Antibody recognition of a DUF1330 domain-containing protein

Target, a DUF1330 domain-containing protein from Alphaproteobacteria: MPTYIVGDIHISDPASYQAHLPRALATIARFGGRVVAGGGKIDLLEGDPMPERVFIIEFPTADAARRWYQSDDYQEALKTRLSASHGRVFLIEGNEISGAVPVAGLDAGKH
Starting antibody Fv, heavy chain (H:) and light chain (L:), each numbered sequentially: VH: QVQLVQSGGGVVQPGRSLKLSCLASGYTILGFIMNWVKQRPGRGLEWIGRINVYEGSIHYNQDFKDRFTISRDKSKNTLYLQMNSLRPEDTAVYYCARGLALPLHDWGQGTLVTVSS VL: DIQMTQSPSTLSASVGDRVTITCKASENIKNFVSWYQQKPGKAPKLLIYGASRLHTGVPSRFSGSGSGTDFTLTISSLQPDDFATYYCGQSYSYPATFGQGTKVEVK

In silico complex, binder last:
């Protein structure tokens, strides 16, 4: 079952935050993950406050996501992110609907 | 909540060995990095090292690397500190602690080791 | 190794006092400082991480500040529960190191 790492953070040092990204992204790819959203426009539909920076990373399994997060390589990149931001980062295990929704006639025509 | 329950201490003579245990229990998503910390009577805290319990990778404080070994048993959810060739200056309380990147969030209750003739 | 130097070593204070403890790192460690409280016979408890972020459940009278090499823990109005020993620690580089501690005791 796919697993998602979701971050809802406040960036206090944009330059350092940017500097950690190449290293962090390399570790994500190595553990089979992909960034499904990160740093895009946020439209607040309900509630408050407005999120500042949100990212969503998909991993093939919960074990892969946990192994990634705890890996020594990611932990080194994480030091830089933590110096440059604060907030919440959490893991959500997917369920059967996350990969099973049929899209008749809309088969990812975006190639 | 995470609980860390320690055992294995006691009084031993110089040159002997002890193996300390730290049993982790409770819910946690982030129980991957485990540490050992030493506190001599009336002294501050000394970091011994840490282990990534999934990868098995270890970082040691060089002052401890030659006589102390960190290990774990994933099936028992237990962290170990093997202490060899014990000396009187190893007399201390030893803590296991859980932490990611910076802070040591959760601490065991401590295990007293007394090395005396 | 990064040396962490706390001052003062001992501090006598009364309930209601503002207490300030400082910690100096031997090199730049950005904000990779944590503060811990320890009472006799007990394990340390985390108070502050990232130099200034309050750990969950810690009373708001505790605060942390600083970056680089100079860090401060402040207790705005000392309470009876706050008489303890306080340690700063860094994990910016291996080995992680701690200050020697500051004992806050009844005046």
């Amino acid at each position: 079952m796919p697993t998602y790492i979701v971050g809802d953070i406040h960036i206090s040092d944009p330059a350092s935050y940017q500097a950690h990204l190449p290293r962090a992204l390399a570790t994500i790819a190595r553990f089979g993950g992909r960034v499904v959203a990160g740093g895009g426009k946020i439209d607040l539909l309900e509630g408050d406050p407005m999120p500042e920076r949100v990212f969503i990373i998909e991993f093939p399994t919960a074990d892969a996501a946990r192994r990634w997060y705890q890996s020594d390589d990611y932990q080194e990149a994480l030091k830089t992110r933590l110096s440059a931001s604060h907030g919440r980062v959490f893991l959500i295990e997917g369920n059967e609907i996350s990969g099973a929704v049929p899209v008749a006639g809309l088969d990812a025509g975006k190639h | 909540q995470v609980q860390l329950v320690q055992s294995g201490g006691g009084v031993v003579q110089p040159g002997r060995s002890l193996k300390l245990s730290c049993l982790a229990s409770g819910y946690t998503i982030l129980g991957f990095i485990m540490n050992w910390v030493k506190q001599r009577p009336g002294r501050g805290l000394e970091w011994i090292g840490r282990i990534n319990v999934y990868e098995g990778s270890i970082h040691y404080n060089q002052d401890f690397k030659d006589r102390f070994t960190i290990s774990r048993d994933k099936s028992k959810n237990t962290l170990y500190l093997q202490m060899n060739s014990l000396r009187p200056e190893d007399t201390a309380v030893y803590y296991c602690a859980r932490g990611l990147a910076l802070p040591l969030h959760d601490w065991g209750q401590g295990t007293l080791v007394t090395v005396s003739s | 190794d990064i040396q962490m130097t706390q001052s003062p070593s001992t501090l006598s204070a009364s309930v209601g006092d503002r207490v300030t403890i400082t910690c100096k790192a031997s090199e730049n460690i950005k904000n990779f400082v944590s503060w811990y409280q320890q009472k006799p016979g007990k394990a340390p408890k985390l108070l502050i991480y990232g130099a200034s972020r309050l750990h969950t459940g810690v009373p708001s009278r505790f605060s942390g500040s600083g970056s680089g090499t100079d860090f401060t823990l402040t207790i705005s109005s000392l309470q009876p529960d706050d008489f303890a020993t306080y340690y700063c620690g860094q994990s910016y580089s291996y080995p992680a190191t701690f200050g020697q501690g500051t004992k806050v005791e009844v005046k």

The structures and the changes in binding described here were all computed; none was measured.

Trial 1. The replacements were H:p.Ile29Val + L:p.Phe32Trp. H:Ile29, in CDR-H1, made slight contact with target Arg66 and Leu91. L:Phe32, in CDR-L1, lay against target Lys79 and Ser83. Together the two replacements were predicted to be deleterious, and the starting design remained the parent. The modelled pose was too uncertain for the new contacts to be read. Trp is bulkier than Phe and may have fitted less well beside Lys79, but the pair leaves the cause unassigned.

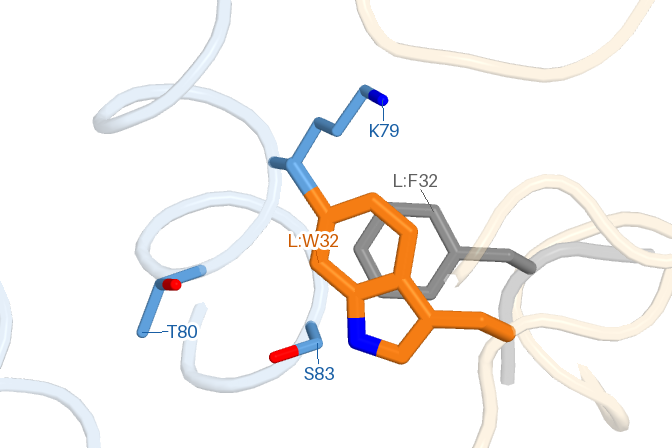
Close-up of L:p.Phe32Trp with target Lys79, Thr80 and Ser83; the old side chain is gray, the new one orange and the target's residues blue. In every panel, a dashed line is a polar contact in that particular model; a bond that most other predictions lack is treated as absent in the text.

Trial 2. The single replacement L:p.Phe32Leu returned to the same CDR-L1 position, where the parent's Phe rested on target Lys79 and Ser83. Predicted affinity increased, and Leu32 was carried forward. The new side chain kept its contact with Lys79 but not the one with Ser83. Nearby, L:Asn31 gained a hydrogen bond to the backbone of target Leu82, while on the heavy chain Ile33 met Gln75 and Tyr54 met Arg67. A plausible reason is size: Leu is smaller than Phe yet still nonpolar, so it could cover the aliphatic part of Lys79 while its neighbors settled closer.

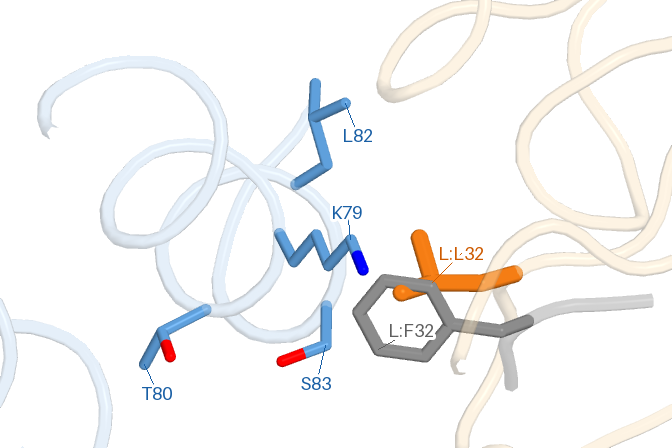
Close-up of L:p.Phe32Leu with target Lys79, Thr80, Leu82 and Ser83.

Trial 3. Two heavy-chain replacements were made, H:p.Gly31Asn + H:p.Leu102Met. Gly31, in CDR-H1, touched target Arg66 and Gln70 only lightly; Leu102, in CDR-H3, sat against target Leu82. The double variant ranked higher in predicted binding and became the parent. Asn31 formed hydrogen bonds to target Asp63 and Arg67 and also lay against Arg66, and Met102 kept the contact with Leu82. H:Tyr54 additionally reached target Phe31. Asn offers a polar side chain where Gly has none, which probably suited this charged patch, though Met102 may have contributed.

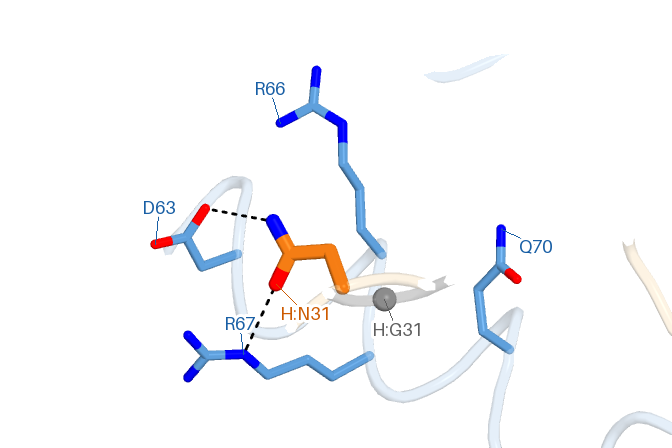
Close-up of H:p.Gly31Asn with target Asp63, Arg66, Arg67 and Gln70.

Trial 4. H:p.Leu30Phe exchanged one nonpolar CDR-H1 side chain for a larger, aromatic one. In the parent, Leu30 lay along target Arg67. The replacement was predicted to be neutral, so Leu30 was kept. Phe30 lay against the same arginine and no other contact changed. Both side chains are nonpolar, and neither can answer the positive charge of Arg67, which may be why the added bulk brought no predicted gain.

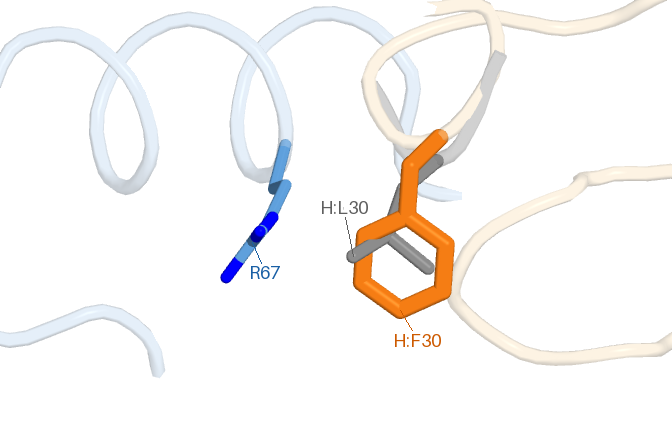
Close-up of H:p.Leu30Phe with target Arg67.

Trial 5. H:p.Gly99Leu + H:p.Pro103Arg altered both sides of CDR-H3. Gly99 made only a glancing contact with target Gln70, and Pro103 had no lasting contact with the target. Predicted affinity increased, and both replacements were carried forward. Neither new side chain held a steady contact, but the whole binder shifted in the model. H:Asn31 exchanged its hydrogen bonds to Asp63 and Arg67 for one to Arg66, H:Leu30 gained a backbone hydrogen bond to Gln70, and H:Asn52 settled against Gln70. The effect may have been indirect, through the loop or the pose; the contacts do not settle it.

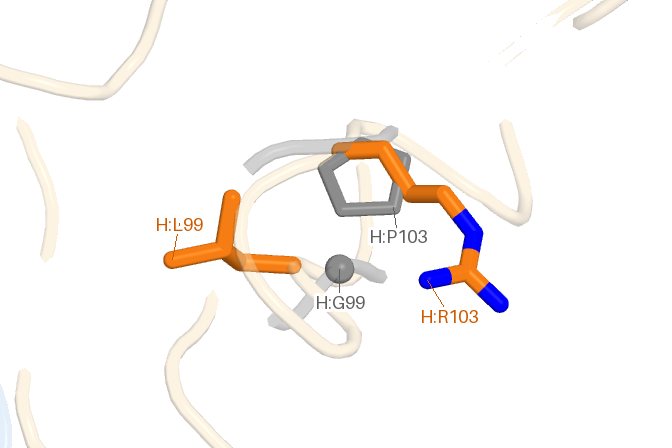
Close-up of H:p.Gly99Leu + H:p.Pro103Arg, with the old binder laid onto the new pose and no target residue close enough to be drawn.

Trial 6. H:p.Asn52Ile placed a nonpolar side chain in CDR-H2. The parent's Asn52 hydrogen-bonded to the backbone of target Gln70 and lay against that residue. Predicted binding was essentially unchanged, and Asn52 was retained. Ile52 still touched Gln70 but could not replace the side-chain hydrogen bond. Backbone hydrogen bonds from H:Val53 and H:Tyr54 to Gln70 also disappeared, as did the contact between H:Ile33 and Gln75. Against these losses, H:Glu55 formed a salt bridge with Arg67, H:Asn31 a backbone hydrogen bond to Gln70, and H:Met102 a contact with Leu78. The gains and losses may have offset each other.

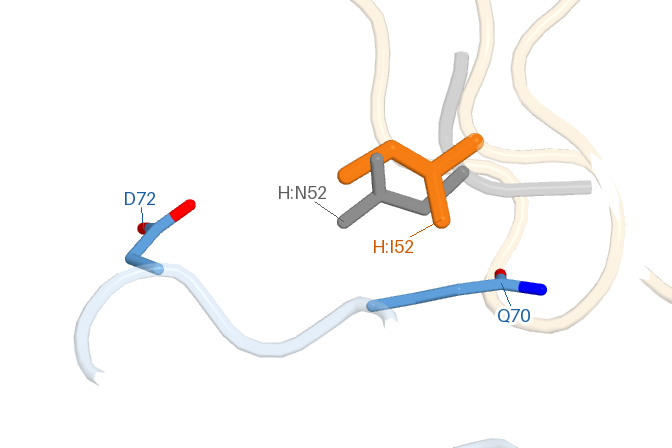
Close-up of H:p.Asn52Ile with target Gln70 and Asp72.

Trial 7. H:p.Asn31Gly removed the CDR-H1 side chain introduced in trial 3, which in the shifted pose hydrogen-bonded to target Arg66. The outcome was neutral by prediction, and the parent kept Asn31. Gly31 lost the bond to Arg66 but made a backbone hydrogen bond to target Gln70, which may have compensated. In this pose, then, the Asn side chain appeared dispensable, and its share in the gain of trial 3 remained open.

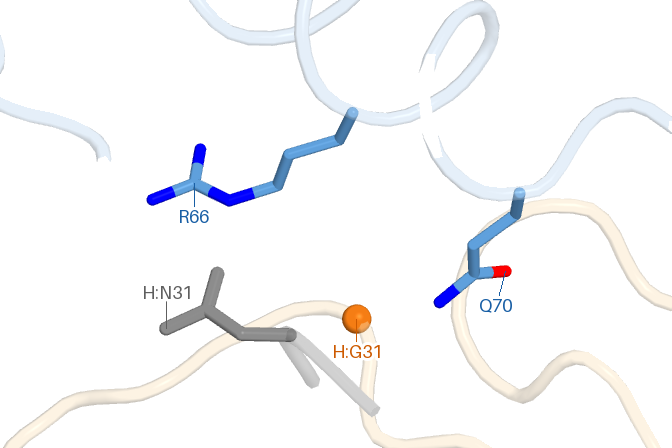
Close-up of H:p.Asn31Gly with target Arg66 and Gln70.

Trial 8. Two light-chain positions changed together, L:p.Lys30His + L:p.Arg53Tyr. Lys30, in CDR-L1, hydrogen-bonded to target Thr80 and lay against Ser83; Arg53, in CDR-L2, hydrogen-bonded to target His86 and also rested on it. The pair ranked level with the parent in predicted binding and was not adopted. His30 kept only the contact with Ser83, and Tyr53 only the contact with His86. L:Asn31 and L:Leu32 also lost their contacts with Ser83. This edge seemed tolerant: several polar contacts went without a predicted penalty, perhaps because they contributed little.

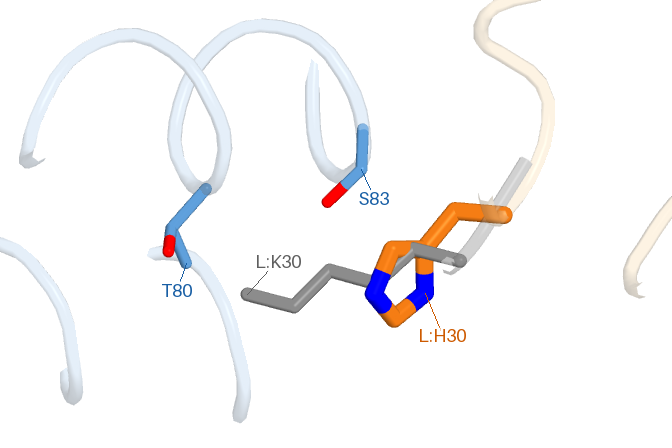
Close-up of L:p.Lys30His with target Thr80 and Ser83.

Trial 9. L:p.Leu32Ala shortened the CDR-L1 side chain adopted in trial 2. Leu32 lay against target Lys79, Leu82 and Ser83. Predicted affinity decreased, and Leu32 stayed. Ala32 had no steady contact with the target. The likely reason is lost nonpolar surface: the methyl group of Ala is too small to cover what Leu covered.

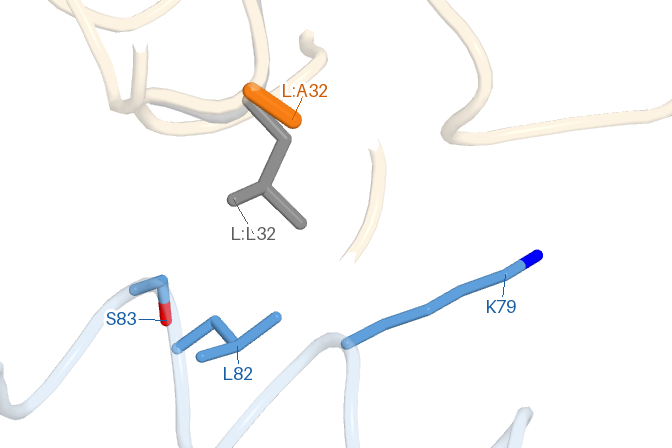
Close-up of L:p.Leu32Ala with target Lys79, Leu82 and Ser83.

Trial 10. H:p.Tyr54Asp replaced a large aromatic residue in CDR-H2 with a small, negatively charged one. Tyr54 was well engaged: it hydrogen-bonded to target Asp63, lay against Asp63, Arg66 and Arg67, and made a backbone hydrogen bond to Gln70. The replacement was predicted to be beneficial, and Asp54 joined the parent. It made fewer contacts, but one was a salt bridge with Arg67. H:Arg50 now formed a salt bridge with Asp72, H:Asn52 hydrogen-bonded to Asp72, and H:Glu55 met Ser71, while H:Leu30, H:Asn31 and H:Asn52 each gave up a contact elsewhere. Opposite charge facing Arg67 is the simplest explanation.

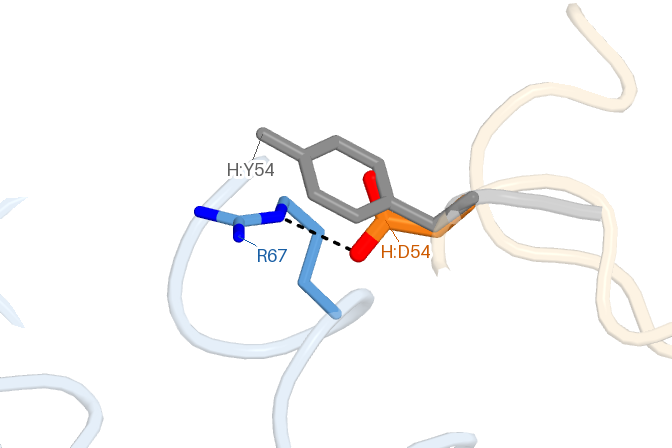
Close-up of H:p.Tyr54Asp with target Arg67, the old binder laid onto the new pose.

Trial 11. Three adjacent CDR-H1 residues changed: H:p.Leu30Glu + H:p.Asn31Phe + H:p.Phe32Met. In the parent, Leu30 had no steady target contact, Asn31 lay against target Arg66 and Arg67, and Phe32 only brushed Gln70. The triple variant ranked higher in predicted binding, and all three replacements were carried forward. Glu30 formed a salt bridge with Arg67. Phe31 spread over Asp63, Arg66 and Arg67 and made a backbone hydrogen bond to Gln70. Met32 still only brushed Gln70, and H:Tyr27 gained a hydrogen bond to Arg66. Negative charge and aromatic surface both plausibly suited the two arginines, but this trial could not separate their shares.

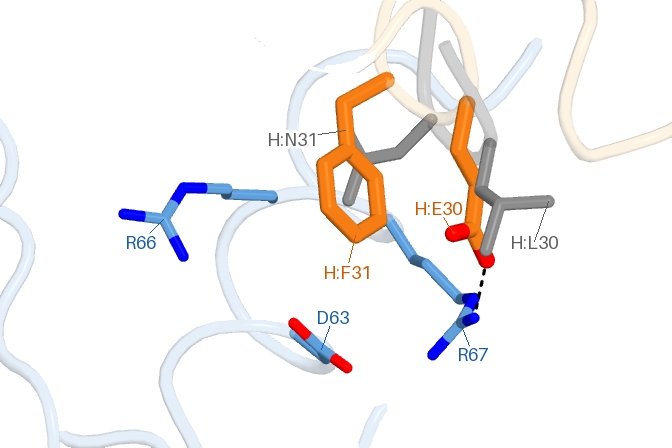
Close-up of H:p.Asn31Phe + H:p.Leu30Glu with target Asp63, Arg66 and Arg67.

Trial 12. H:p.Asp54Tyr + H:p.Ala101Pro restored the earlier CDR-H2 residue and altered CDR-H3. Asp54 held a salt bridge with target Arg67 and lay against it; Ala101 had slight contact with Tyr69, Leu78 and Leu82. The combination was predicted to be deleterious, and the parent stood. Tyr54 still lay on Arg67 but without the salt bridge. Pro101 made firmer contact with Tyr69 and Leu78, while H:Met102 lost its contact with Gln75. Loss of the charge pairing is a likely cause, in keeping with trial 10, though Pro101 may share it.

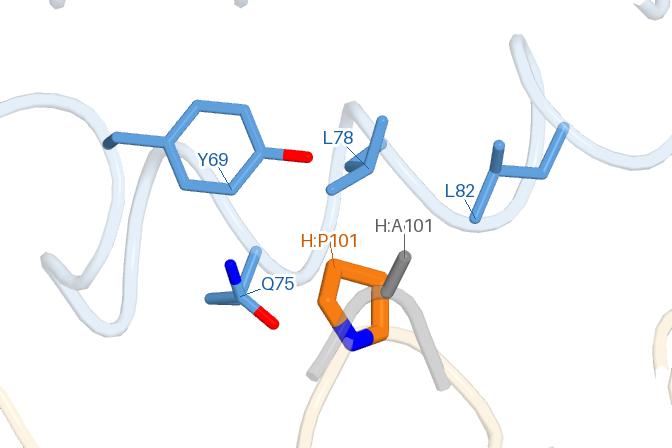
Close-up of H:p.Ala101Pro with target Tyr69, Gln75, Leu78 and Leu82.

Trial 13. L:p.Ser93Gln lengthened a polar side chain in CDR-L3. Ser93 made no more than a marginal contact with target Lys79. No real change in affinity was predicted, and Ser93 was kept. Gln93 found no steady contact with the target. Position 93 probably lay too far out on the interface for this uncharged side chain to matter.

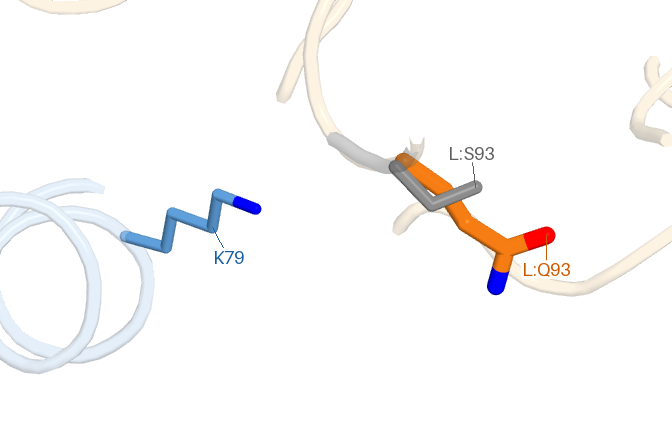
Close-up of L:p.Ser93Gln with target Lys79.

Trial 14. H:p.Phe31Val + H:p.Ala101Tyr changed CDR-H1 and CDR-H3 together. Phe31 covered target Asp63, Arg66 and Arg67 and made a backbone hydrogen bond to Gln70; Ala101 lightly touched Tyr69, Leu78 and Leu82. Predicted affinity decreased sharply, and neither replacement was adopted. Val31 reached only Arg66, and the backbone hydrogen bond was gone. Tyr101 lay against Tyr69 alone. The smaller, non-aromatic Val probably left the arginines poorly covered, but the bulk of Tyr101 could equally have done harm.

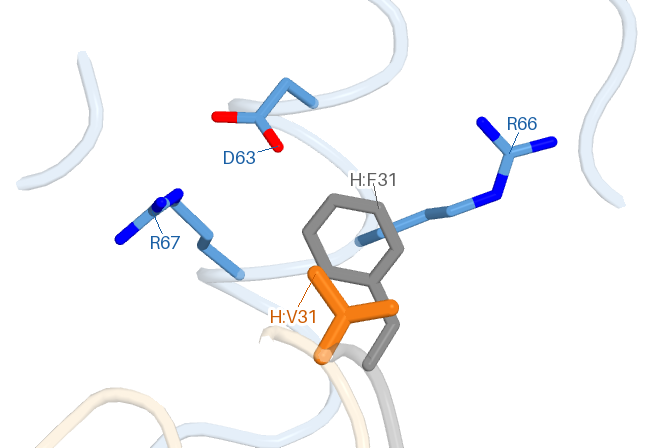
Close-up of H:p.Phe31Val with target Asp63, Arg66 and Arg67.

Trial 15. H:p.Glu30Pro tested one of the three CDR-H1 positions from trial 11 alone. Glu30 formed a salt bridge with target Arg67. The variant ranked lower than the parent in predicted binding, and Glu30 was retained. Pro30 had no steady target contact, and the hydrogen bond from H:Tyr27 to Arg66 was lost as well. Pro carries no charge to pair with Arg67, which is the likeliest reason, although its rigidity may also have disturbed the loop.

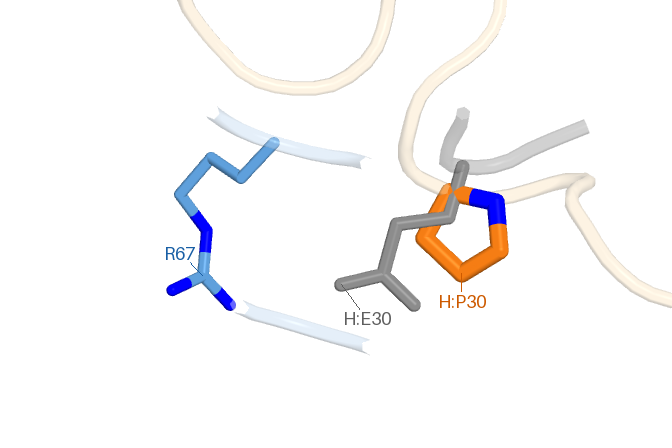
Close-up of H:p.Glu30Pro with target Arg67.

Trial 16. L:p.Tyr92Met replaced an aromatic residue in CDR-L3. Tyr92 met target Lys79 through a backbone hydrogen bond. The replacement was predicted to be neutral, and Tyr92 remained. Met92 kept the backbone hydrogen bond and added side-chain contact with Lys79. Because the bond comes from the backbone, it could survive the change of side chain, which may explain the small effect.

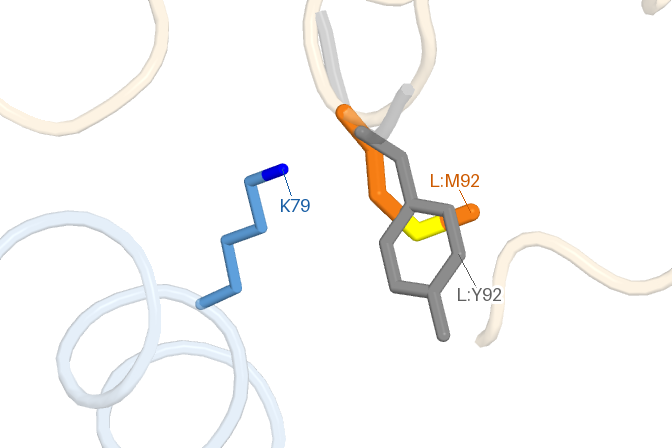
Close-up of L:p.Tyr92Met with target Lys79.

The best design was therefore the parent left by trial 11. Relative to the start it carried H:p.Leu30Glu + H:p.Gly31Phe + H:p.Phe32Met + H:p.Tyr54Asp + H:p.Gly99Leu + H:p.Leu102Met + H:p.Pro103Arg + L:p.Phe32Leu, and its predicted affinity was far higher.

Final antibody Fv: VH: QVQLVQSGGGVVQPGRSLKLSCLASGYTIEFMIMNWVKQRPGRGLEWIGRINVDEGSIHYNQDFKDRFTISRDKSKNTLYLQMNSLRPEDTAVYYCARLLAMRLHDWGQGTLVTVSS VL: DIQMTQSPSTLSASVGDRVTITCKASENIKNLVSWYQQKPGKAPKLLIYGASRLHTGVPSRFSGSGSGTDFTLTISSLQPDDFATYYCGQSYSYPATFGQGTKVEVK

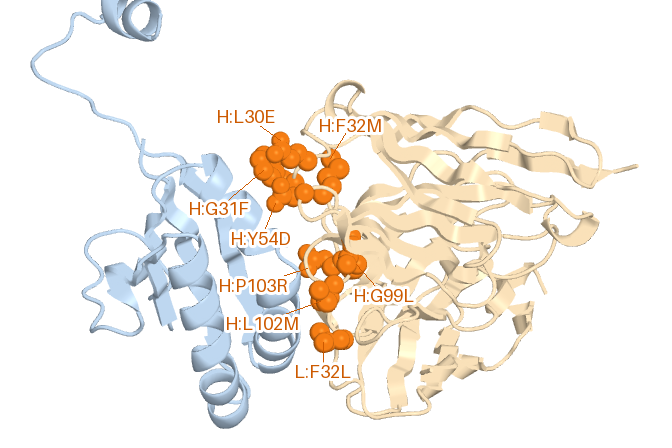
The whole final complex, with the target pale blue, the binder pale orange and the side chains that differ from the start shown as orange spheres.

What this target wants from a binder

The predictions favor negative charge facing target Arg67. Asp at H:54 served better than Tyr, and Glu at H:30 better than Pro; Phe at H:30 merely equaled Leu. Beside them, a broad aromatic residue at H:31 appears to suit Arg66 and Arg67, though Phe31 was only ever tested in combination.

Around target Asp72, the modelled interface relies on H:Arg50 for opposite charge and on H:Asn52 and H:Ser57 for hydrogen bonds. Positions 50 and 57 were never varied, and Ile at 52 was tolerated in an earlier parent, so this is a reading of the model rather than a tested rule.

Near Lys79 and Leu82, L:32 wants a nonpolar side chain of middling size: Leu was favored over Phe and Ala, and Trp fared poorly in a pair. H:Met102 adds nonpolar contact there, its own effect unproven. L:30, L:53, L:92 and L:93 tolerated the changes tried.

The predictions advise against giving up the acidic residues that face Arg67, or trimming L:32 to Ala. Pro or Tyr at H:101 calls for caution, since both appeared only in losing pairs.